# A Nanobody Against an Archaeal Cupin Domain

An arginine projects from a loop of the target, offering a charged tip for hydrogen bonds and a long stem for packing. It belongs to a cupin type-2 domain-containing protein from Archaea, and the binder is a 115-residue nanobody. The structures and outcomes described here reflect a computer model's view of the interface, and none is a laboratory measurement.

Target sequence: MFRPVLFMEPKSMLEIGEGLKEPFSPFEVCTLDDYHIIVVRFEGSYRRHRHNRDEFFYVLKGTLEIEMELEGGPEKRVLKEGQCAVVRKGVVHRTSSPDGAIIALAEHRAISYEFL

Starting binder sequence: EVQLVESGGGLVQAGESLRLSCAASGSISDFANSGWYRQPPGKQREGVAAILIDGRTKYAESVKGRFAISKANAKNTVYLQMNSLRPEDTAVYYCKVTLGYRNYWGQGTQVTVSS

Backbone model:
Amino acid sequence: MFRPVLFMEPKSMLEIGEGLKEPFSPFEVCTLDDYHIIVVRFEGSYRRHRHNRDEFFYVLKGTLEIEMELEGGPEKRVLKEGQCAVVRKGVVHRTSSPDGAIIALAEHRAISYEFL
Amino acid sequence: EVQLVESGGGLVQAGESLRLSCAASGSISDFANSGWYRQPPGKQREGVAAILIDGRTKYAESVKGRFAISKANAKNTVYLQMNSLRPEDTAVYYCKVTLGYRNYWGQGTQVTVSS
């Protein structure tokens, strides 16, 4: 009799990301309850947007810039390898990586995006 | 939620051209990556061409110089112009777009190139 898989085989998110040929083409590494963990290659700038749920970013390689439109005015954060951040739901933001980056994201699978 | 409808596939002879279209339900100006993949008979699906939100294009080596990807924002449509078709280009061609960090796929359109 076949038993359900209780253990995901270990994966290197960095190696997965280094194998991605196209930027902004996400690869789902795994799911965790109602969340999924994805790896994305960033190259250049993405469009301003906001989403209805929090989104976690972790830099696997390179540098990620996050520009946010906050109540007190615009703010910018630069994330380097090994650094992480959360963009809270409703915050208008724009991500960019002029020199390229490999990013892991965690987000709820029902997340939706509003582009501006 | 993005819905994609491919068209333009068919049977052609080697050396002829086809133009594939992918009509999208959302605004194509919002897509971070819009592209075409193909699955030849008995083989794994492979990337063919992509156009990024900033207008840069990328092509598989096997199609460079013969295929051209473009988009028409006013028509919410992504195109693949396929020239100088070869029997090796025979495949089901799929439109794929990325909105947010989600992939959306069309149903595919068959292209068959006879010698």
């Amino acid at each position: 009799m076949f038993r359900p898989v209780l253990f995901m085989e270990p994966k290197s998110m960095l190696e997965i990301g280094e194998g991605l040929k196209e930027p902004f083409s996400p690869f789902e590494v795994c799911t965790l309850d109602d969340y999924h963990i994805i790896v994305v290659r960033f190259e250049g700038s993405y469009r301003r947007h906001r989403h209805n749920r929090d989104e976690f970013f972790y830099v696997l390689k390179g540098t990620l810039e996050i520009e946010m439109e906050l109540e007190g005015g615009p703010e910018k954060r630069v994330l380097k390898e090994g650094q992480c951040a959360v963009v809270r739901k409703g915050v208008v933001h724009r991500t960019s990586s002029p020199d390229g980056a490999i990013i892991a994201l965690a987000e709820h699978r029902a997340i939706s995006y509003e582009f501006l | 939620e993005v819905q994609l409808v491919e068209s333009g596939g068919g049977l052609v002879q080697a050396g002829e051209s086809l133009r594939l279209s992918c009509a999208a339900s959302g605004s194509i100006s919002d897509f971070a990556n819009s592209g075409w993949y193909r699955q030849p008979p008995g083989k794994q699906r492979e990337g063919v061409a992509a156009i990024l939100i900033d207008g840069r294009t990328k092509y598989a080596e096997s199609v460079k110089g013969r295929f051209a990807i473009s988009k028409a924002n006013a028509k919410n449509t992504v195109y693949l112009q396929m020239n100088s078709l070869r029997p090796e280009d025979t495949a089901v061609y799929y439109c794929k777009v990325t909105l947010g960090y989600r992939n959306y796929w069309g149903q595919g359109t068959q292209v068959t190139v006879s010698s």

Numbering runs sequentially along each chain, without an antibody numbering scheme. The arginine is target Arg47, which initially pairs with Asp30 in the binder's first recognition loop, CDR1. CDR2 forms salt bridges with target Glu43, while CDR3 lies against target Pro26 and the neighbouring strands. Every edit is to the binder, and each variant is built on the current lead, the best design so far.

## 1. p.Thr98Asn/p.Leu99Ile/p.Tyr101Phe

Here p.Thr98Asn/p.Leu99Ile/p.Tyr101Phe, in CDR3, is examined. Predicted binding is enhanced, and the variant becomes the current lead.

Binder Phe101 keeps the tyrosine's packing against target Pro26, Ile38, Val40, Phe42, Leu105 and Tyr113, leaves Glu55, and adds Phe24 and Tyr46. Such largely nonpolar surroundings plausibly suit a ring without a hydroxyl. Binder Asn98 hydrogen-bonds to target Ser25, whereas threonine bonded to the Phe24 backbone, and position 99 loses steady contact with target Phe115. No single edit can be credited.

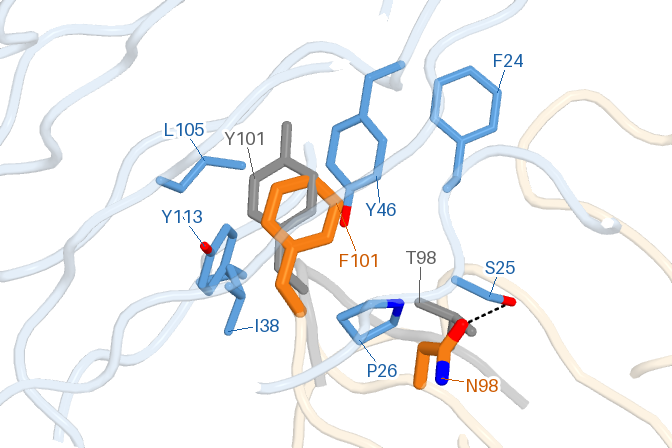
Edits p.Tyr101Phe and p.Thr98Asn near target Phe24, Ser25, Pro26 and Tyr113, with old side chains gray, new ones orange and target residues blue. Here and below, any dashes link polar atoms that lie close in one sampled model; the text follows the consensus of the predictions, so the two can differ.

## 2. p.Phe31Gln/p.Asn103Leu

Introduce p.Phe31Gln/p.Asn103Leu and what you get is a predicted improvement in binding. Both edits are carried forward.

In CDR1, Gln31 rests against target Phe115, where phenylalanine had no lasting contact. In CDR3, Leu103 gives up asparagine's hydrogen bond to the backbone of target Pro26 but still packs against that residue. Leucine is a natural partner for proline's hydrocarbon ring, although either edit could account for the gain.

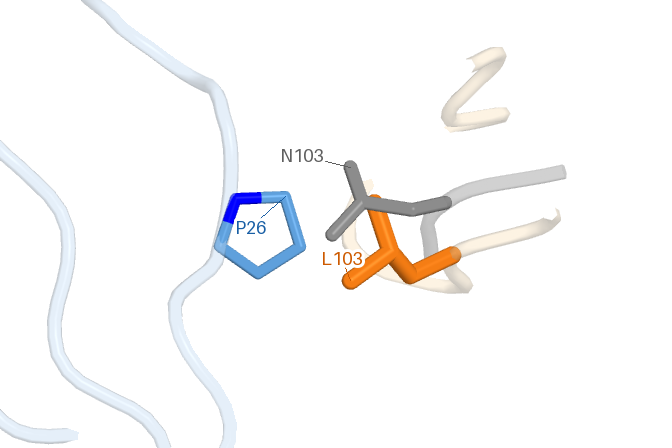
Edit p.Asn103Leu beside target Pro26.

## 3. p.Gly100Leu

Compared with the current lead, p.Gly100Leu produces far looser predicted binding and is set aside.

Gly100 of CDR3 only grazes target Phe24, Tyr46, Tyr113 and Phe115, and with leucine the model finds no reliable binding arrangement. The loop may need glycine's small size, or its unusual backbone freedom, to pass between these rings.

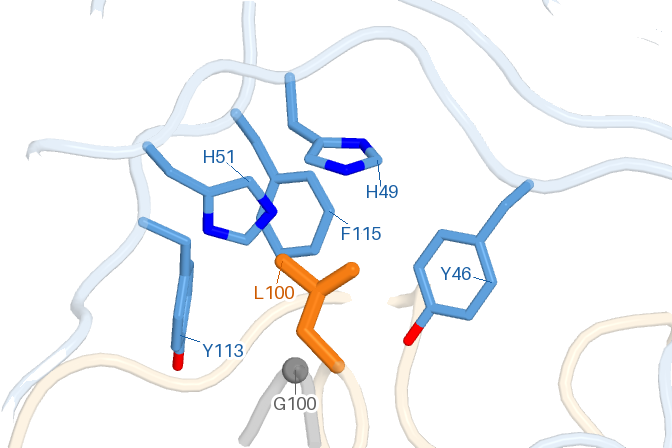
Edit p.Gly100Leu among target Tyr46, His49, Tyr113 and Phe115.

## 4. p.Phe101Tyr

According to the prediction, p.Phe101Tyr makes the binder far worse at holding the target, so phenylalanine stays.

In the current lead, this CDR3 ring nestles among target Phe24, Pro26, Ile38, Val40, Phe42, Leu105 and Glu107. Restoring the hydroxyl leaves the complex without a dependable model. Burying a polar group may be costly here, though the starting design shows that tyrosine can occupy the pocket.

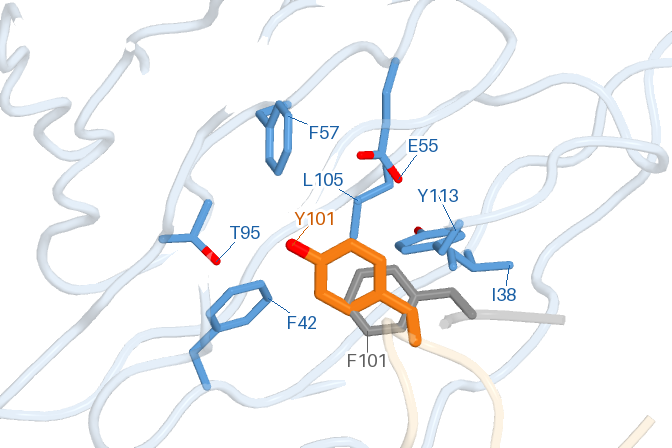
Edit p.Phe101Tyr among target Ile38, Phe42, Glu55 and Leu105.

## 5. p.Gln31Arg

Here p.Gln31Arg is examined. Predicted binding is essentially unaffected, and the current lead keeps its glutamine.

Both CDR1 side chains lean on target Phe115. Either can lay its hydrocarbon stem against a ring, and the added charge brings no evident benefit.

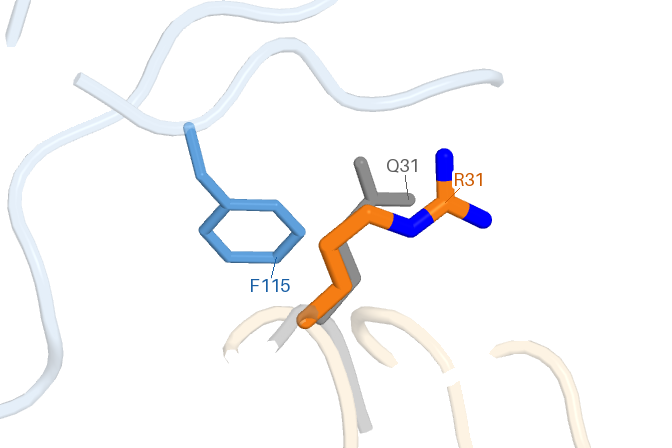
Edit p.Gln31Arg beside target Phe115.

## 6. p.Asn98Thr/p.Gly100Met

Introduce p.Asn98Thr/p.Gly100Met into CDR3 and the result is a steep decline in predicted binding. Neither edit is kept.

Binder Met100 packs against target Tyr46, His49, Tyr113 and Phe115, a more extensive fit than glycine's. However, Thr98 lies against target Ser25 and lacks the hydrogen bond that Asn98 now makes to the Phe24 backbone. Binder Asn33 and Tyr37 also lose their bonds to target Glu22. The new packing may come at the price of shifting the wider interface.

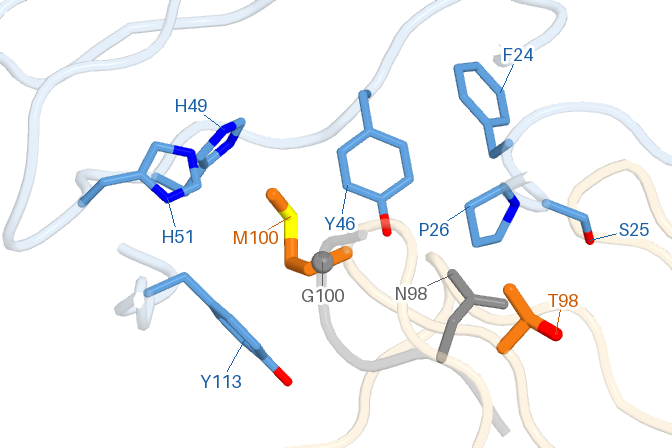
Edits p.Gly100Met and p.Asn98Thr near target Phe24, Ser25, Tyr46 and His49.

## 7. p.Gly100Ala/p.Phe101Tyr/p.Leu103Tyr

Set against the current lead, p.Gly100Ala/p.Phe101Tyr/p.Leu103Tyr gives much weaker predicted binding and is dropped.

These CDR3 edits enlarge the glycine near target Tyr46, the ring in the pocket and the leucine on target Pro26. No trustworthy placement emerges. Since tyrosine at 101 is already unfavorable alone, the result says little about the other two edits.

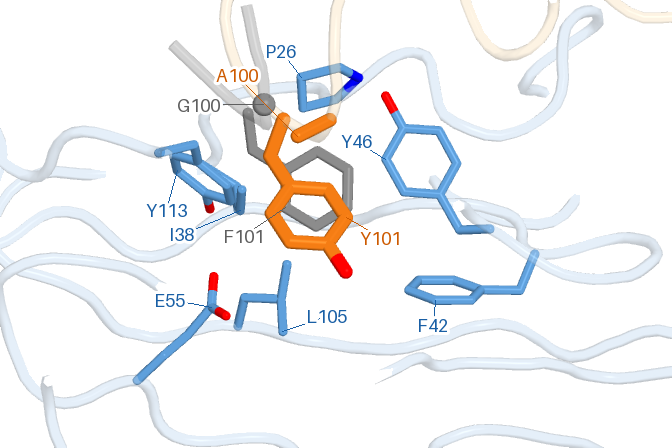
Edits p.Phe101Tyr and p.Gly100Ala near target Ile38, Phe42, Tyr46 and Tyr113.

## 8. p.Leu103Ser

The prediction is that p.Leu103Ser leaves the binder much less able to hold the target. Leucine remains.

Where leucine packs against target Pro26, serine merely brushes Ser25 and Pro26. Nearby in CDR3, Asn98 trades its bond to the target Phe24 backbone for one to Glu22, and Arg102 stops packing on target Ile111. This isolated edit suggests that position 103 needs enough nonpolar bulk to cover the proline and steady the loop.

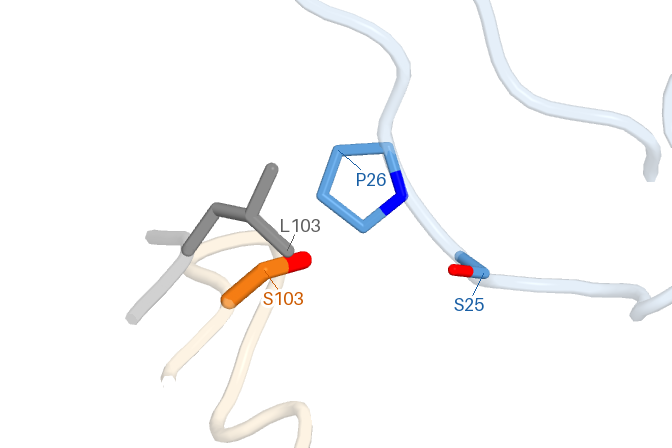
Edit p.Leu103Ser beside target Ser25 and Pro26.

## 9. p.Asp30Phe/p.Asp54Asn/p.Lys58Arg

Here p.Asp30Phe/p.Asp54Asn/p.Lys58Arg is examined. Predicted binding is greatly diminished, and the current lead stands.

Before the edits, the backbone of binder Asp30 bonds to target Arg47. In CDR2, Asp54 skims target Ser45, while Lys58 packs on target Pro23 and pairs with Glu43. The variant cannot be placed with confidence. Removing two negative charges may matter near Arg47, but the contacts do not identify a cause.

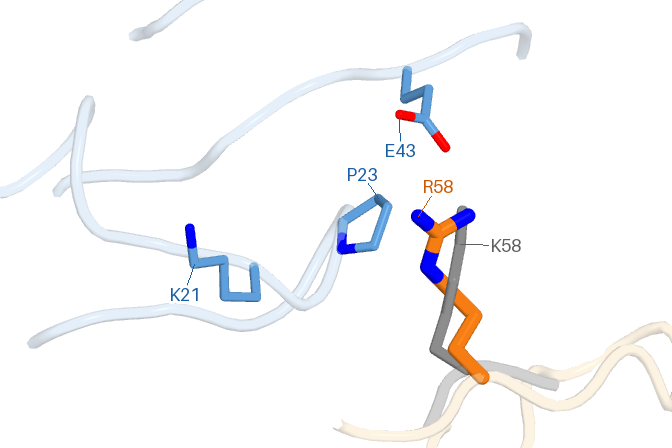
Edit p.Lys58Arg near target Lys21, Pro23 and Glu43, with the variant laid onto the earlier design's pose.

## 10. p.Asp30Val/p.Leu103Met

Introduce p.Asp30Val/p.Leu103Met and predicted binding falls sharply. Both edits are discarded.

Valine removes a CDR1 charge beside target Arg47, and methionine replaces the branched side chain on target Pro26 with a more flexible one. The model settles on no convincing complex, leaving the responsible edit uncertain.

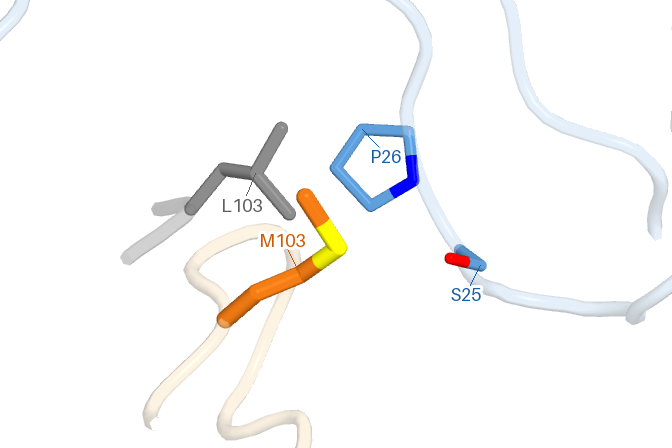
Edit p.Leu103Met beside target Ser25 and Pro26.

## 11. p.Phe101Leu/p.Arg102Trp

In comparison with the current lead, p.Phe101Leu/p.Arg102Trp produces far looser predicted binding and goes no further.

The edits remove the CDR3 ring from its pocket and replace an arginine that packs on target Ile111 and bonds to its backbone. The resulting arrangement is too uncertain to read. Leucine may underfill the pocket, or tryptophan may crowd its edge.

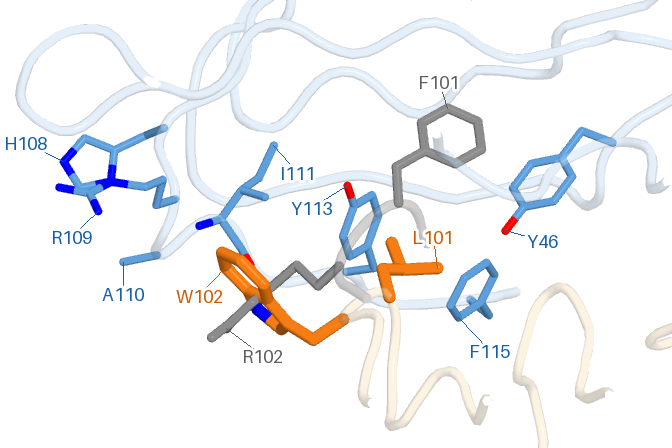
Edits p.Phe101Leu and p.Arg102Trp near target Arg109, Ile111 and Tyr113, with the variant laid onto the earlier design's pose.

## 12. p.Ile53Phe

According to the prediction, p.Ile53Phe makes the binder better at holding the target. It enters the current lead.

Ile53 of CDR2 touches target Tyr46, Arg47 and Phe115; phenylalanine keeps Tyr46 and Arg47 and reaches Phe24 instead of Phe115. Binder Gln31 now packs against and hydrogen-bonds to target Arg47, as the bond from binder Asp30 disappears. The gain belongs to this edit alone, probably because a flat ring suits both aromatic neighbours and arginine's planar tip.

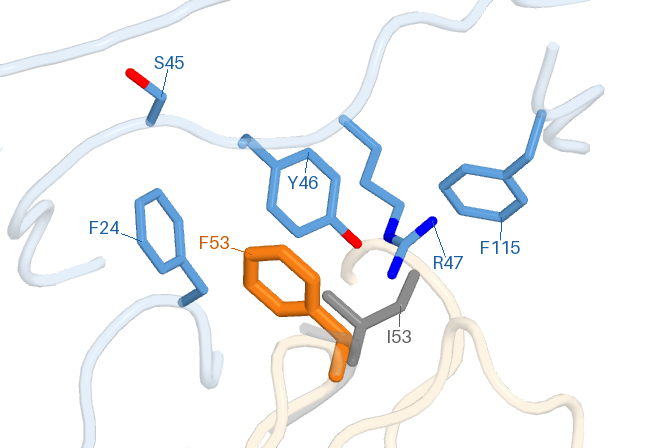
Edit p.Ile53Phe among target Phe24, Tyr46, Arg47 and Phe115.

## 13. p.Phe53Val/p.Phe101Leu/p.Leu103Ile

Here p.Phe53Val/p.Phe101Leu/p.Leu103Ile is examined. Predicted binding is severely diminished, and none of the edits is retained.

The binder loses its ring beside target Tyr46 and Arg47 and its ring in the pocket, while the side chain on target Pro26 changes its branching. No credible complex results. All the replacements are hydrophobic, which suggests that size and shape matter as well.

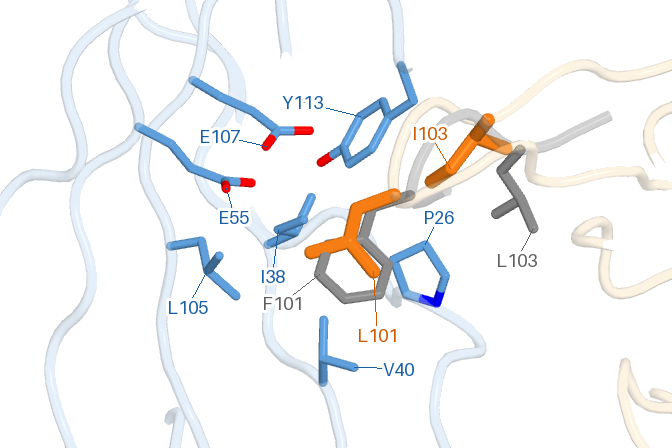
Edits p.Phe101Leu and p.Leu103Ile near target Pro26, Ile38, Val40 and Leu105.

## 14. p.Ser34Val/p.Arg102Ile

Introduce p.Ser34Val/p.Arg102Ile and what you get is an improvement in predicted binding. The pair is carried forward.

Position 34 in CDR1 has no persistent target contact with either side chain. In CDR3, Arg102 by now packs on target Ile111 and Tyr113, whereas isoleucine keeps only Tyr113. The contacts do not explain the gain, though these β-branched residues might help hold the binder in shape.

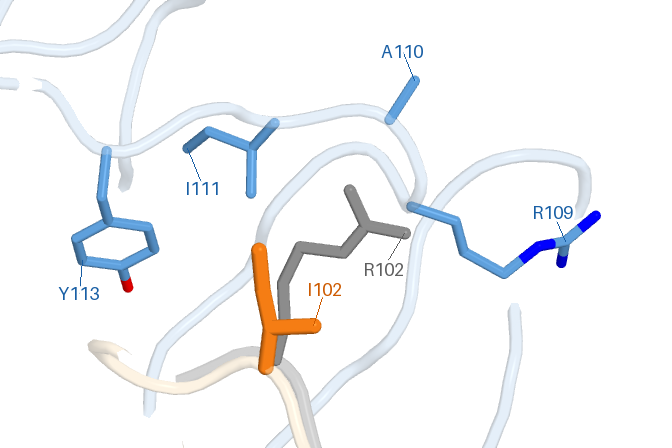
Edit p.Arg102Ile near target Ile111 and Tyr113.

## 15. p.Asn98Val/p.Phe101Tyr

Relative to the current lead, p.Asn98Val/p.Phe101Tyr yields much looser predicted binding and is not adopted.

Binder Val98 still touches target Ser25 but leaves Pro26, and its side chain cannot make asparagine's hydrogen bond to the Phe24 backbone. Binder Tyr101 occupies the pocket but no longer packs on target Phe24. Both CDR3 positions thus release the same residue, which may contribute to the decline. Binder Gln31 also loses its bond to target Arg47.

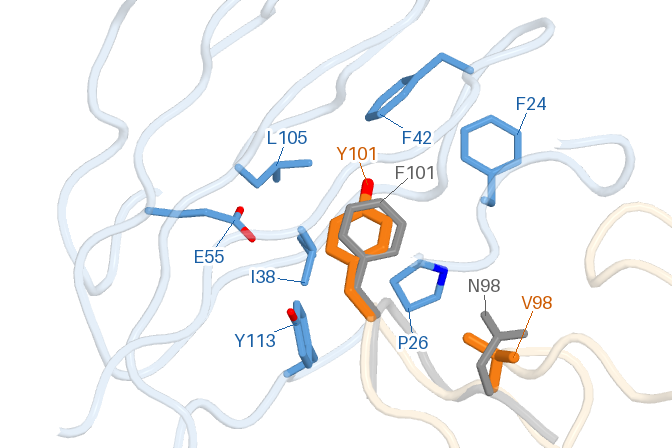
Edits p.Phe101Tyr and p.Asn98Val near target Phe24, Pro26, Ile38 and Phe42.

## 16. p.Ile99Asp/p.Leu103Glu

By the model's prediction, p.Ile99Asp/p.Leu103Glu makes the binder far poorer at holding the target. The current lead is unchanged.

In that design, CDR3 residues Ile99 and Leu103 rest on target Phe115 and Pro26, respectively. With acids in their place, the binder finds no well-defined position. Carboxylates probably pay to shed water against these nonpolar rings without gaining a compensating charge partner.

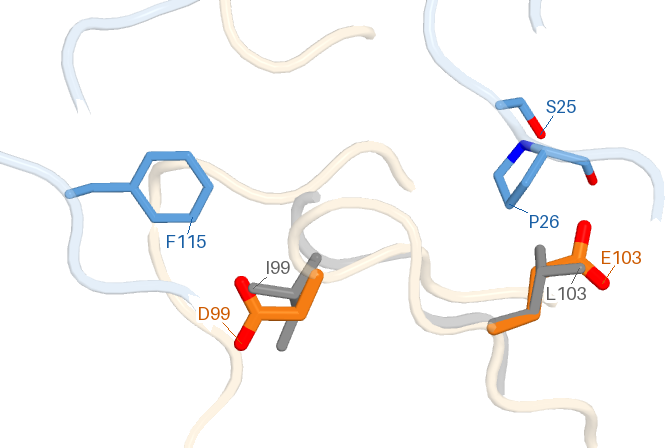
Edits p.Ile99Asp and p.Leu103Glu near target Ser25, Pro26 and Phe115.

## 17. p.Gln31Tyr/p.Lys58His/p.Gly100Trp

Here p.Gln31Tyr/p.Lys58His/p.Gly100Trp is examined. Predicted binding is greatly reduced, and the edits are left behind.

Binder Trp100 keeps glycine's backbone bond to target Tyr46 and adds packing on Phe42, Tyr46, His49, Tyr113 and Phe115. Its neighbour Phe101, however, loses target Phe24 and its backbone bond to Tyr113. Binder Tyr31 and His58 preserve their packing but forfeit the hydrogen bond to target Arg47 and the salt bridge to Glu43, respectively. The extra aromatic surface apparently cannot offset these losses.

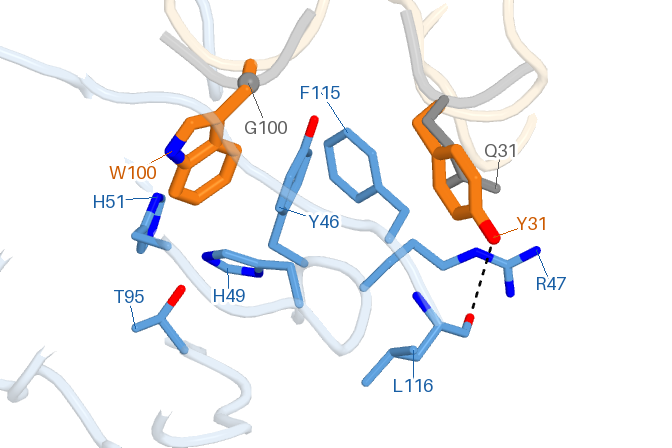
Edits p.Gly100Trp and p.Gln31Tyr near target Tyr46, Arg47, His49 and Phe115.

## What the target asks of a binder

The best design is variant 14, which accumulates p.Phe31Gln/p.Ser34Val/p.Ile53Phe/p.Thr98Asn/p.Leu99Ile/p.Tyr101Phe/p.Arg102Ile/p.Asn103Leu. Its interface is modelled with confidence, and its predicted binding is far better than that of the starting design.

Final binder sequence: EVQLVESGGGLVQAGESLRLSCAASGSISDQANVGWYRQPPGKQREGVAAILFDGRTKYAESVKGRFAISKANAKNTVYLQMNSLRPEDTAVYYCKVNIGFILYWGQGTQVTVSS

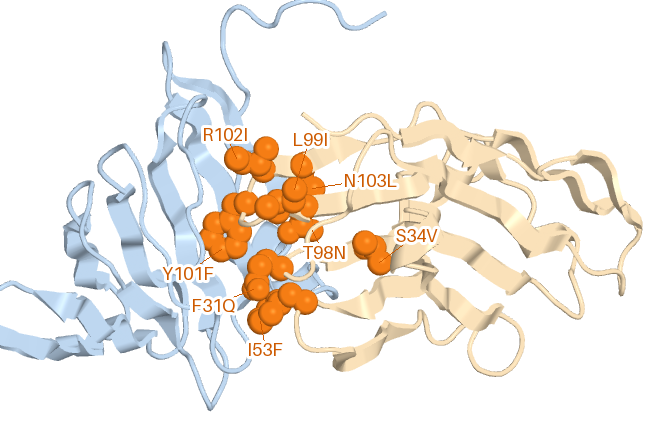
The whole final complex, with the target pale blue, the binder pale orange and side chains that differ from the start as orange spheres.

The predictions favor phenylalanine at binder position 101, filling the pocket lined by target Phe24, Pro26, Ile38, Val40, Phe42 and Leu105. They also favor glycine at 100, leucine at 103 against target Pro26, and phenylalanine at 53 against target Phe24, Tyr46 and Arg47. Each of these preferences is supported by a single-edit comparison.

Evidence for the other positions is less direct. Binder Ile99 and Ile102 offer nonpolar surfaces to target Phe115 and Tyr113, and Asn98 bonds to the target's Phe24 backbone. Position 31 accepts a long polar side chain, either glutamine or arginine. Around this core, binder Asn33, Tyr37 and Lys96 engage target Glu22, while Arg56 and Lys58 balance target Glu43.

The predictions disfavor a hydroxyl on the ring at 101, leucine at 100 and serine at 103. Combinations that enlarge Gly100, shrink Phe101, make Asp30 hydrophobic or put acids on the nonpolar contacts also fare badly. Above all, the predictions favor close-fitting nonpolar side chains that leave the surrounding hydrogen bonds and salt bridges in place.